# A nanobody interface with a Vibrionales SmpA/OmlA lipoprotein

The target is a lipoprotein SmpA/OmlA domain-containing protein from Vibrionales.

Target sequence: MRIIILALAALTAACSSQISSTEEHIQQYIGSNITDVQERYLTERSRPISFWESRNYAWVETQNALDNGYTLHAFKNPLRDCTINWVVNASGVIESGSPSGTMCSP

Starting nanobody, numbered sequentially along its chain: QVQLVESGGGLVQAGGSLRLSCAASGFTFSSYQMYWYRQAPGKEREWVAAISRSGIFQRYADSVKGRFTISRDNAKNTVYLQMNSLKPEDTAVYYCNVLEVSSALRLFHYWGQGTQVTVSA

Backbone model:
């Protein structure tokens, strides 16, 4: 795993951590209503935690007001250092999403 | 100091093509996802397309899917919108946009001045 991460970083010098299933999922939801990601992430489900193992869990949401009527919907994984930060407008539409943390990968 | 400058708009007949460019400066362009929006007269601004930091992943509004292609060149700090099979309803001012939340719960949110696209029947 560490070697694979380093190899991807080396192969994509300008974008060392850009390719991940987390980033792909984030792009799928730009322009969608926040309820779509709430349904996917906040419902307890069997989810992979490694190549061989799955666990039942849900991501944990916190919300914070931002400037200009935006709301941050932060989805924290309870099992690893990964948060997905959704920037949501006053109509509930996802305008931006970004990962944070060191463990945002499939 | 952040600047986003769109270019490439103009008048084109229905069925035609245009390529928009957005030159970015004043921030580390390769570290940010980029967006295109548009605003037609009398309508609210609407999202058109999004592209990931690397350019590997793209997302489109249903109204433009299959006709428009977003791309980026991180070496030139530029994001592009290739618009094919243009329709009169694509007539709008097109804006390039960056939006992200910082670690201090502050928005990094900037718009370009826009470039006019007019599609005649």
């Amino acid at each position: 795993m560490r070697i694979i991460i380093l190899a991807l970083a080396a192969l994509t010098a300008a974008c060392s951590s850009q390719i991940s299933s987390t980033e792909e999922h984030i792009q799928q939801y730009i322009g969608s209503n926040i309820t779509d990601v709430q349904e996917r992430y906040l419902t307890e489900r069997s989810r992979p935690i490694s190549f061989w193992e799955s666990r039942n869990y849900a991501w944990v949401e916190t919300q914070n007001a931002l400037d200009n009527g935006y709301t941050l919907h932060a989805f924290k994984n309870p099992l690893r250092d990964c948060t997905i930060n959704w920037v949501v407008n006053a109509s509930g539409v996802i305008e931006s999403g970004s990962p944070s943390g060191t463990m945002c990968s499939p | 100091q952040v600047q986003l400058v769109e270019s490439g708009g103009g008048l084109v007949q229905a069925g035609g093509s245009l390529r928009l460019s957005c030159a970015a400066s004043g921030f580390t362009f390769s570290s940010y996802q980029m967006y295109w929006y548009r605003q037609a007269p009398g309508k609210e601004r609407e999202w058109v397309a999004a592209i990931s930091r690397s350019g590997i992943f793209q997302r489109y509004a249903d109204s433009v899917k299959g006709r428009f292609t977003i791309s980026r060149d991180n070496a030139k700090n530029t994001v592009y919108l290739q618009m094919n099979s243009l329709k009169p309803e694509d007539t709008a001012v097109y804006y390039c946009n960056v939006l992200e939340v910082s670690s201090a719960l502050r928005l990094f949110h900037y718009w370009g001045q826009g470039t006019q696209v007019t599609v005649s029947a």

All structures and outcomes described here are computational predictions, not experimental measurements of binding.

## The strand around target Glu95

The first variant, p.Tyr35Lys in CDR1, is favored by the calculation over the starting design. The binder's tyrosine lies against target Ile30 and Ser96 and hydrogen-bonds to the serine. Lysine instead rests against target Glu95 and bonds to its backbone, bringing a positive charge beside an acid, which plausibly helps. CDR2 also gains backbone hydrogen bonds to target Glu23 and Gln27, although binder Gln33 loses its bond to Gln27. This variant becomes the running best.

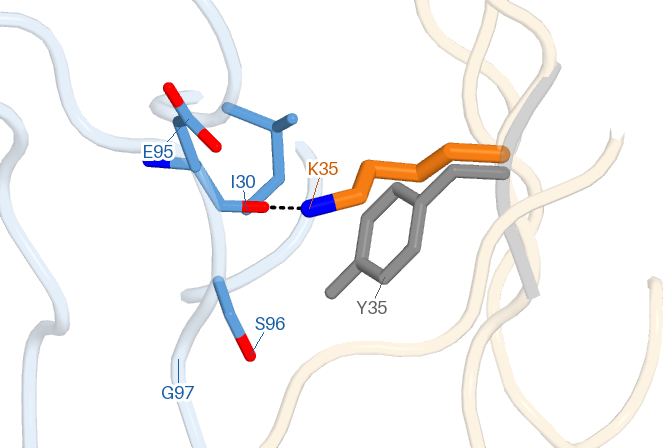
The p.Tyr35Lys site near target Ile30, Glu95 and Ser96, with the old side chain gray, the new one orange and target residues blue. Throughout, dashed lines are the polar contacts of just the one model drawn; the description keeps to bonds found in a majority of the models.

In CDR3, p.Leu99Tyr/p.Glu100Gln is predicted to destabilize the complex severely. In the running best, Leu99 nestles among target Tyr70, Val87, Glu95 and Ser96, while Glu100 touches target Ser98. The variant cannot be placed reliably on the target. Tyrosine may be too bulky here, but its effect cannot be separated from the loss of the neighboring charge. Neither mutation is kept.

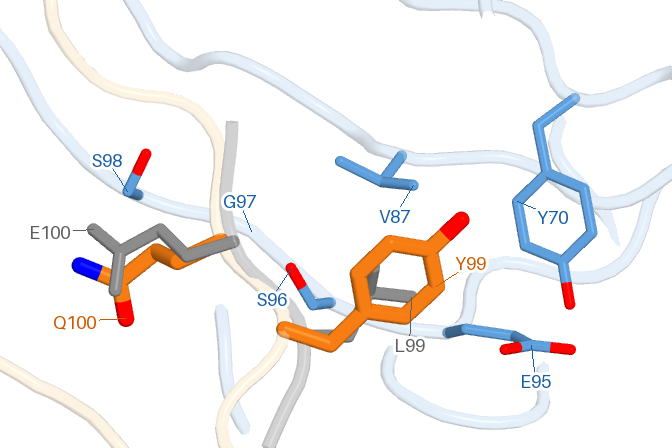
The p.Leu99Tyr/p.Glu100Gln sites with target Tyr70, Val87, Glu95, Ser96 and Ser98.

## Target Gln27 and its neighbors

With p.Ser52Tyr in CDR2, the modelled interaction gets much weaker. The binder's serine fits against Glu23 and Gln27 of the target helix and hydrogen-bonds to Glu23. No dependable binding geometry emerges for tyrosine, suggesting that a ring will not fit so close to the helix. Serine stays.

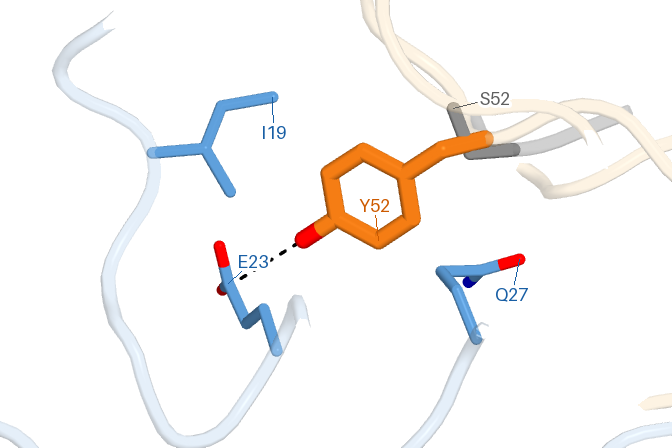
The p.Ser52Tyr site beside target Glu23 and Gln27.

The CDR1 mutation p.Gln33Ile is predicted to stabilize the complex. It exchanges a hydrogen bond to the backbone of target Gly97 for nonpolar contact with target Ile30, a natural partner for isoleucine. Elsewhere, binder Arg106 gains a salt bridge and Leu107 a backbone hydrogen bond, both with target Asp67, while framework residues Tyr37 and Trp47 lose contacts. The benefit may therefore be partly indirect. Ile33 joins the running best.

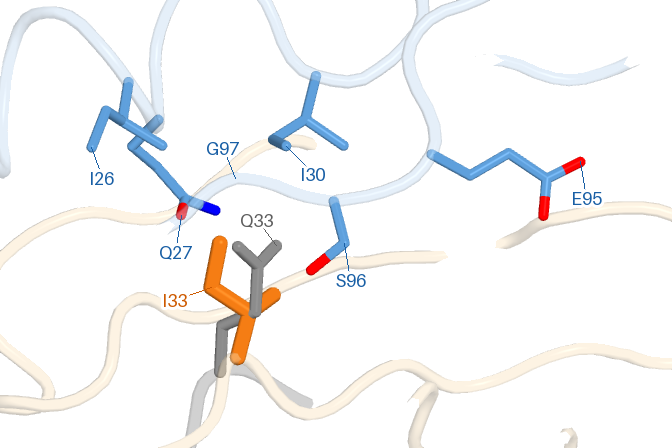
The p.Gln33Ile site with target Gln27, Ile30 and Gly97.

The calculation favors p.Gln58Pro in CDR2. Both residues only graze target Gln27, but their neighbors change. Binder Phe57 gains a backbone hydrogen bond to Gln27 as Ser52 loses one, and binder Arg59 bonds to target Ser32 and the Gln28 backbone. Proline restricts the main chain and may hold these neighbors in a useful position. It is carried forward.

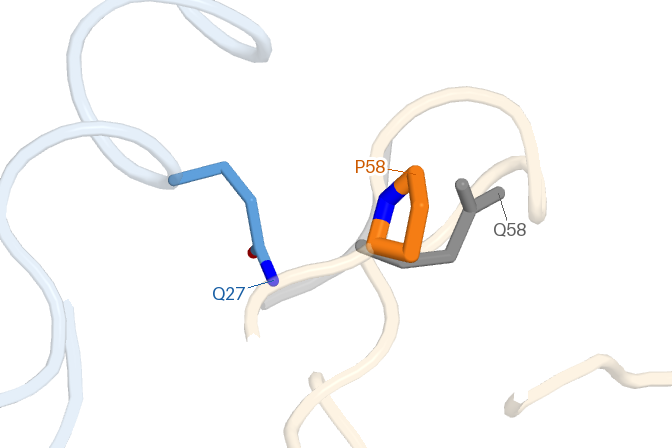
The p.Gln58Pro site near target Gln27.

## The CDR3 contact patch and the margins of CDR2

The modelled interaction gets weaker with p.Leu107Phe in CDR3. Leucine touches target Tyr70 and hydrogen-bonds through its backbone to target Asp67. Phenylalanine spreads across target Leu66, Asp67 and Tyr70, but that bond disappears, as does binder His109's contact with Tyr70. The larger ring seems to disturb the loop more than its added surface repays, and Leu107 remains.

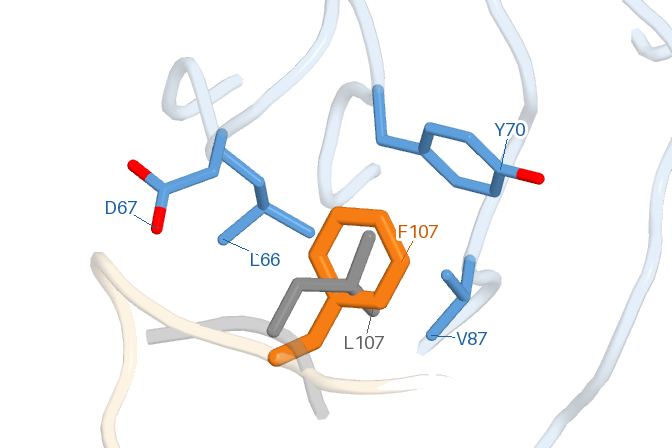
The p.Leu107Phe site against target Leu66, Asp67 and Tyr70.

The CDR2 mutation p.Ile51Val leaves the predicted interaction essentially unchanged. Either side chain merely brushes target Gln27, so trimming a methyl group probably matters little to the interface. The running best keeps isoleucine.

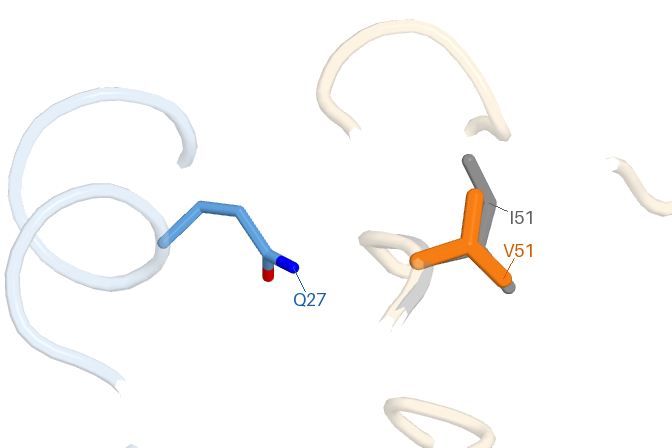
The p.Ile51Val site near target Gln27.

Back in CDR3, p.Leu99Asn is strongly disfavored by the calculation. Asparagine hydrogen-bonds to target Glu95 and, through its backbone, to target Ser96. However, leucine's contact with target Val87 goes, and binder Val101 parts from target Leu66. Polar bonds appear to be a poor substitute for covering this hydrophobic patch, so leucine is retained.

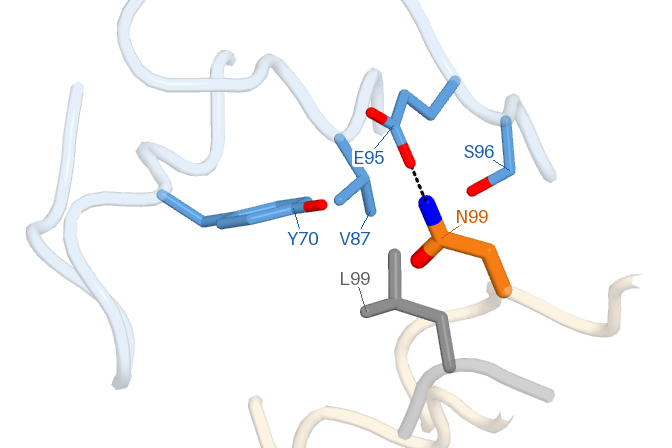
The p.Leu99Asn site among target Tyr70, Val87, Glu95 and Ser96.

The modelled interaction gets stronger with p.Arg53Lys/p.Ser103Ala, which spans CDR2 and CDR3. Lysine preserves arginine's backbone hydrogen bond to target Glu23 but gives up its contacts with target Gly97 and Ser98. Neither serine nor alanine at binder position 103 engages the target consistently. The contacts do not explain the gain, and neither mutation can be credited alone. Both enter the running best.

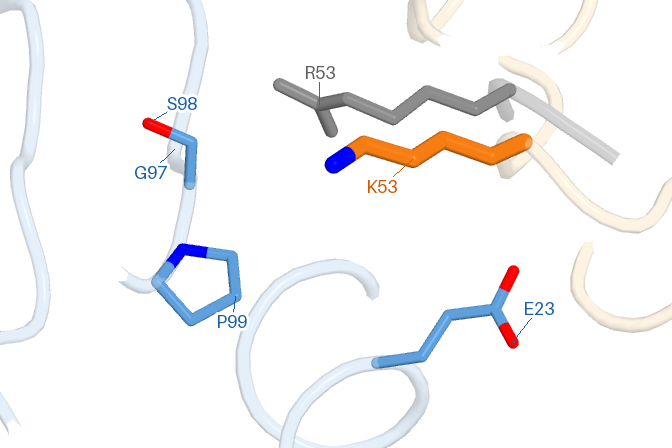
The p.Arg53Lys site with target Glu23, Gly97 and Ser98.

## Target Glu95 and the flanking surfaces

The CDR1 reversion p.Lys35Tyr is predicted to destabilize the complex greatly. In the running best, Lys35 forms a salt bridge with target Glu95 as well as bonding to its backbone. Neutral tyrosine cannot supply that charge pair, and the variant has no trustworthy modelled pose. Both directions of this exchange thus point to a preference for lysine, which stays.

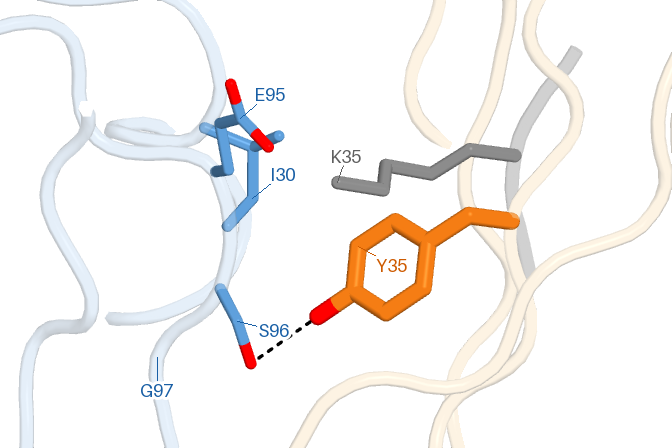
The p.Lys35Tyr site near target Ile30, Glu95 and Ser96.

The calculation heavily disfavors p.Phe57Met in CDR2. The binder's ring lies along target Glu23, Glu24 and Gln27. Methionine keeps the backbone hydrogen bond to Gln27 but shifts from Glu23 toward target Gln28, and binder Arg59 loses touch with target Ile30. A flat, rigid ring probably covers this helix face better than a flexible chain. Phe57 is retained.

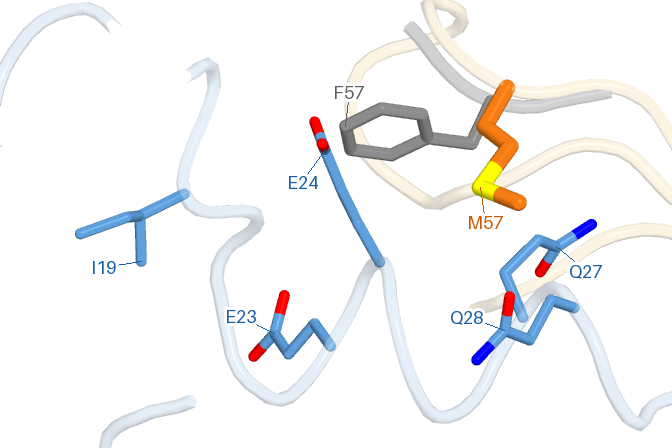
The p.Phe57Met site along target Glu23, Glu24, Gln27 and Gln28.

With p.Leu105Gly/p.Leu107Ile in CDR3, the modelled interaction gets far weaker. Glycine lacks Leu105's contact with target Asn64, while isoleucine covers the same target residues as Leu107. Both new residues make backbone hydrogen bonds to target Asp67, and binder His109 gains bonds to target Tyr70 and Glu95. Yet Glu95 loses its salt bridge with binder Lys35 and its bond with Tyr37, and binder Trp47 leaves target Ile30. These distant losses may outweigh the local gains, though the responsible mutation is unknown. The pair is discarded.

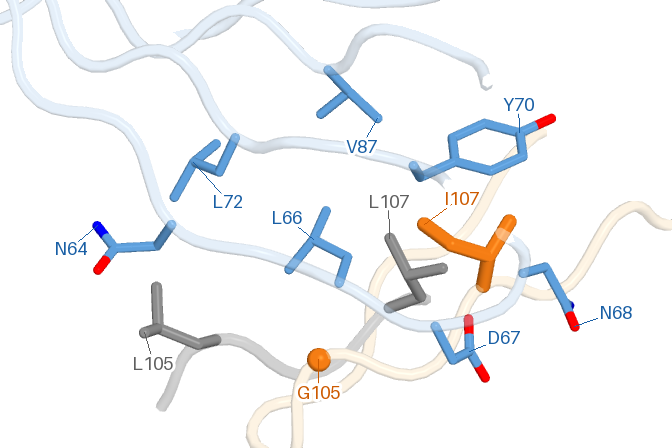
The p.Leu105Gly/p.Leu107Ile sites with target Asn64, Leu66, Asp67 and Tyr70.

## CDR2 along the target helix

The mutation p.Ser54Asn is strongly disfavored by the calculation. The binder's serine holds target Glu23 through both its hydroxyl and its backbone, whereas asparagine makes no lasting target contact. Binder Lys53 gains a salt bridge to Glu23 and Ile33 touches target Ile30, but Ser52 lets go of Glu23 and the Lys35 salt bridge breaks. The site seems to need serine's short reach, and the running best is unchanged.

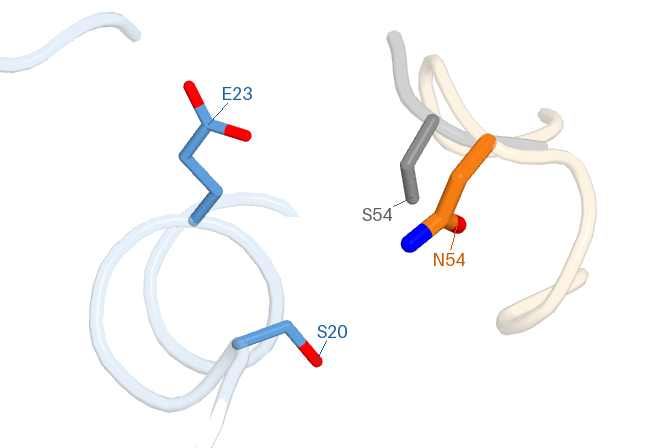
The p.Ser54Asn site near target Ser20 and Glu23.

Nearby, p.Ser52Gly is predicted to destabilize the complex markedly. Glycine makes a backbone hydrogen bond to target Gln27, but target Glu23 loses its bonds to binder positions 52 and 54, and the Lys35 salt bridge also goes. Together with the tyrosine result, this suggests that position 52 needs a side chain that is both small and able to hydrogen-bond. Ser52 is kept.

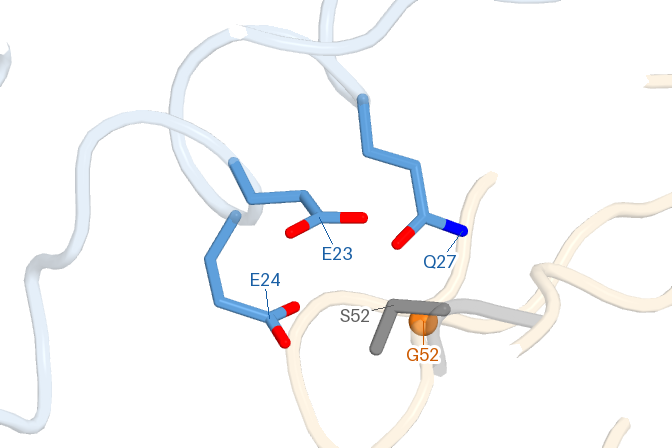
The p.Ser52Gly site beside target Glu23, Glu24 and Gln27.

The modelled interaction gets much weaker with p.Arg59Met. The binder's arginine stretches over target Gln27, Gln28 and Ile30, hydrogen-bonding to target Ser32 and the backbones of Gln28 and Ile30. The methionine variant yields no credible arrangement, probably because its side chain cannot donate those bonds. Arginine stays.

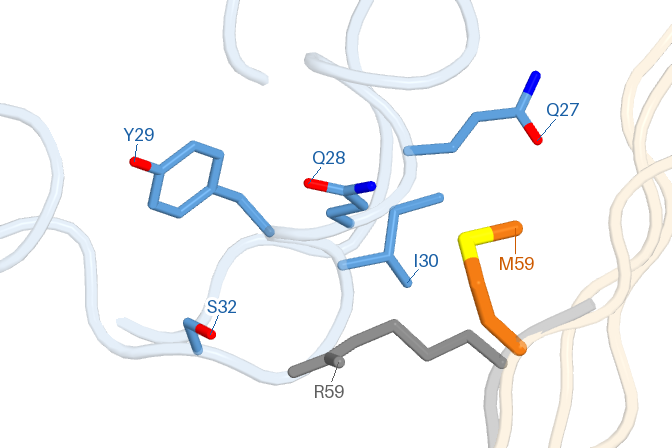
The p.Arg59Met site with target Gln27, Gln28, Ile30 and Ser32.

The calculation sharply disfavors p.Ala50Tyr. The binder's alanine tucks against target Ile30, with its backbone bonded to target Gln27. With tyrosine the placement of the binder becomes uncertain, consistent with too little room for a ring. Ala50 remains.

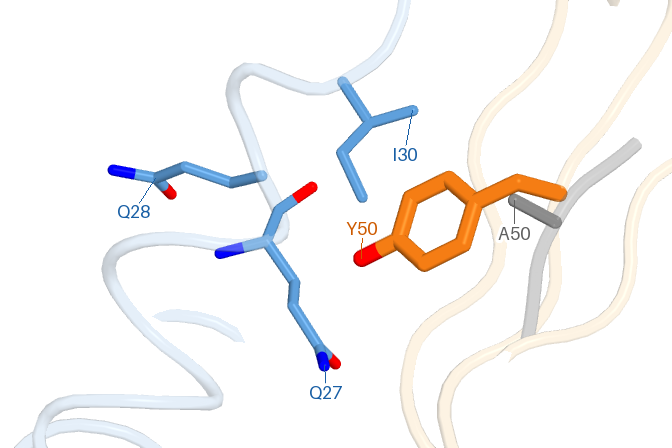
The p.Ala50Tyr site near target Gln27, Gln28 and Ile30.

The variant p.Ser54Glu/p.Pro58Tyr is predicted to destabilize the complex severely, and no reliable pose is found. Glutamate would put a negative charge where Ser54 bonds to target Glu23, inviting repulsion. Tyrosine removes proline's backbone restraint at a position that only skims target Gln27. Either could contribute, and neither is adopted.

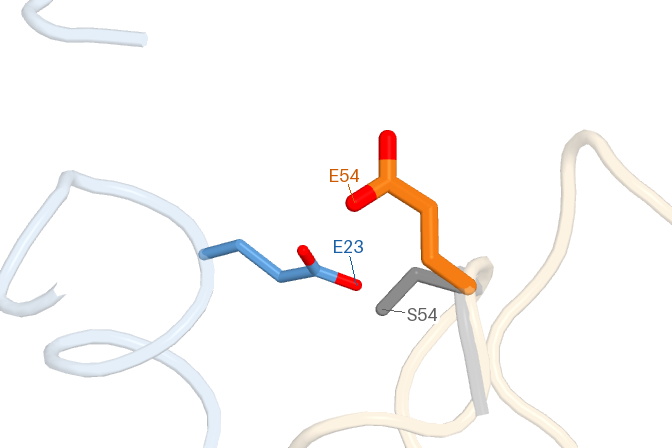
The p.Ser54Glu site beside target Glu23, with the variant laid onto the earlier design's pose.

## The assembled interface

The best design overall carries p.Gln33Ile/p.Tyr35Lys/p.Arg53Lys/p.Gln58Pro/p.Ser103Ala. Its interface is confidently modelled, and its predicted interaction is far stronger than that of the starting design.

Final sequence: QVQLVESGGGLVQAGGSLRLSCAASGFTFSSYIMKWYRQAPGKEREWVAAISKSGIFPRYADSVKGRFTISRDNAKNTVYLQMNSLKPEDTAVYYCNVLEVSAALRLFHYWGQGTQVTVSA

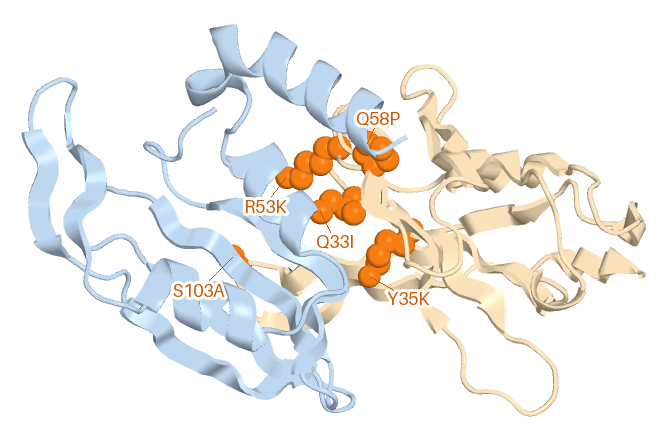
The whole final complex, with the target pale blue, the binder pale orange and side chains that differ from the start as orange spheres.

Along the target helix, the predictions favor small hydroxyl side chains at binder positions 52 and 54 to hold Glu23, and an aromatic ring at 57. They favor a compact Ala50 against target Ile30, and Arg59 to bond with the helix end and the following loop. Proline at 58 and isoleucine at 33 are also preferred, perhaps indirectly, since neither makes a steady contact in the final model.

At target Glu95, the calculation favors a positive Lys35, accompanied by a hydrogen bond from Tyr37. On the patch formed by target Leu66, Tyr70 and Val87, it favors aliphatic CDR3 side chains, with Leu99 and Leu107 flanking Val101.

The changes to avoid, by these predictions, are bulky rings at binder positions 50, 52 and 107, a polar replacement for Leu99, and loss of the serine hydroxyls, the Phe57 ring or the basic side chains at 35 and 59. A new local hydrogen bond offers little predicted benefit when it comes at the cost of the contacts with target Glu23, Glu95 or the hydrophobic patch.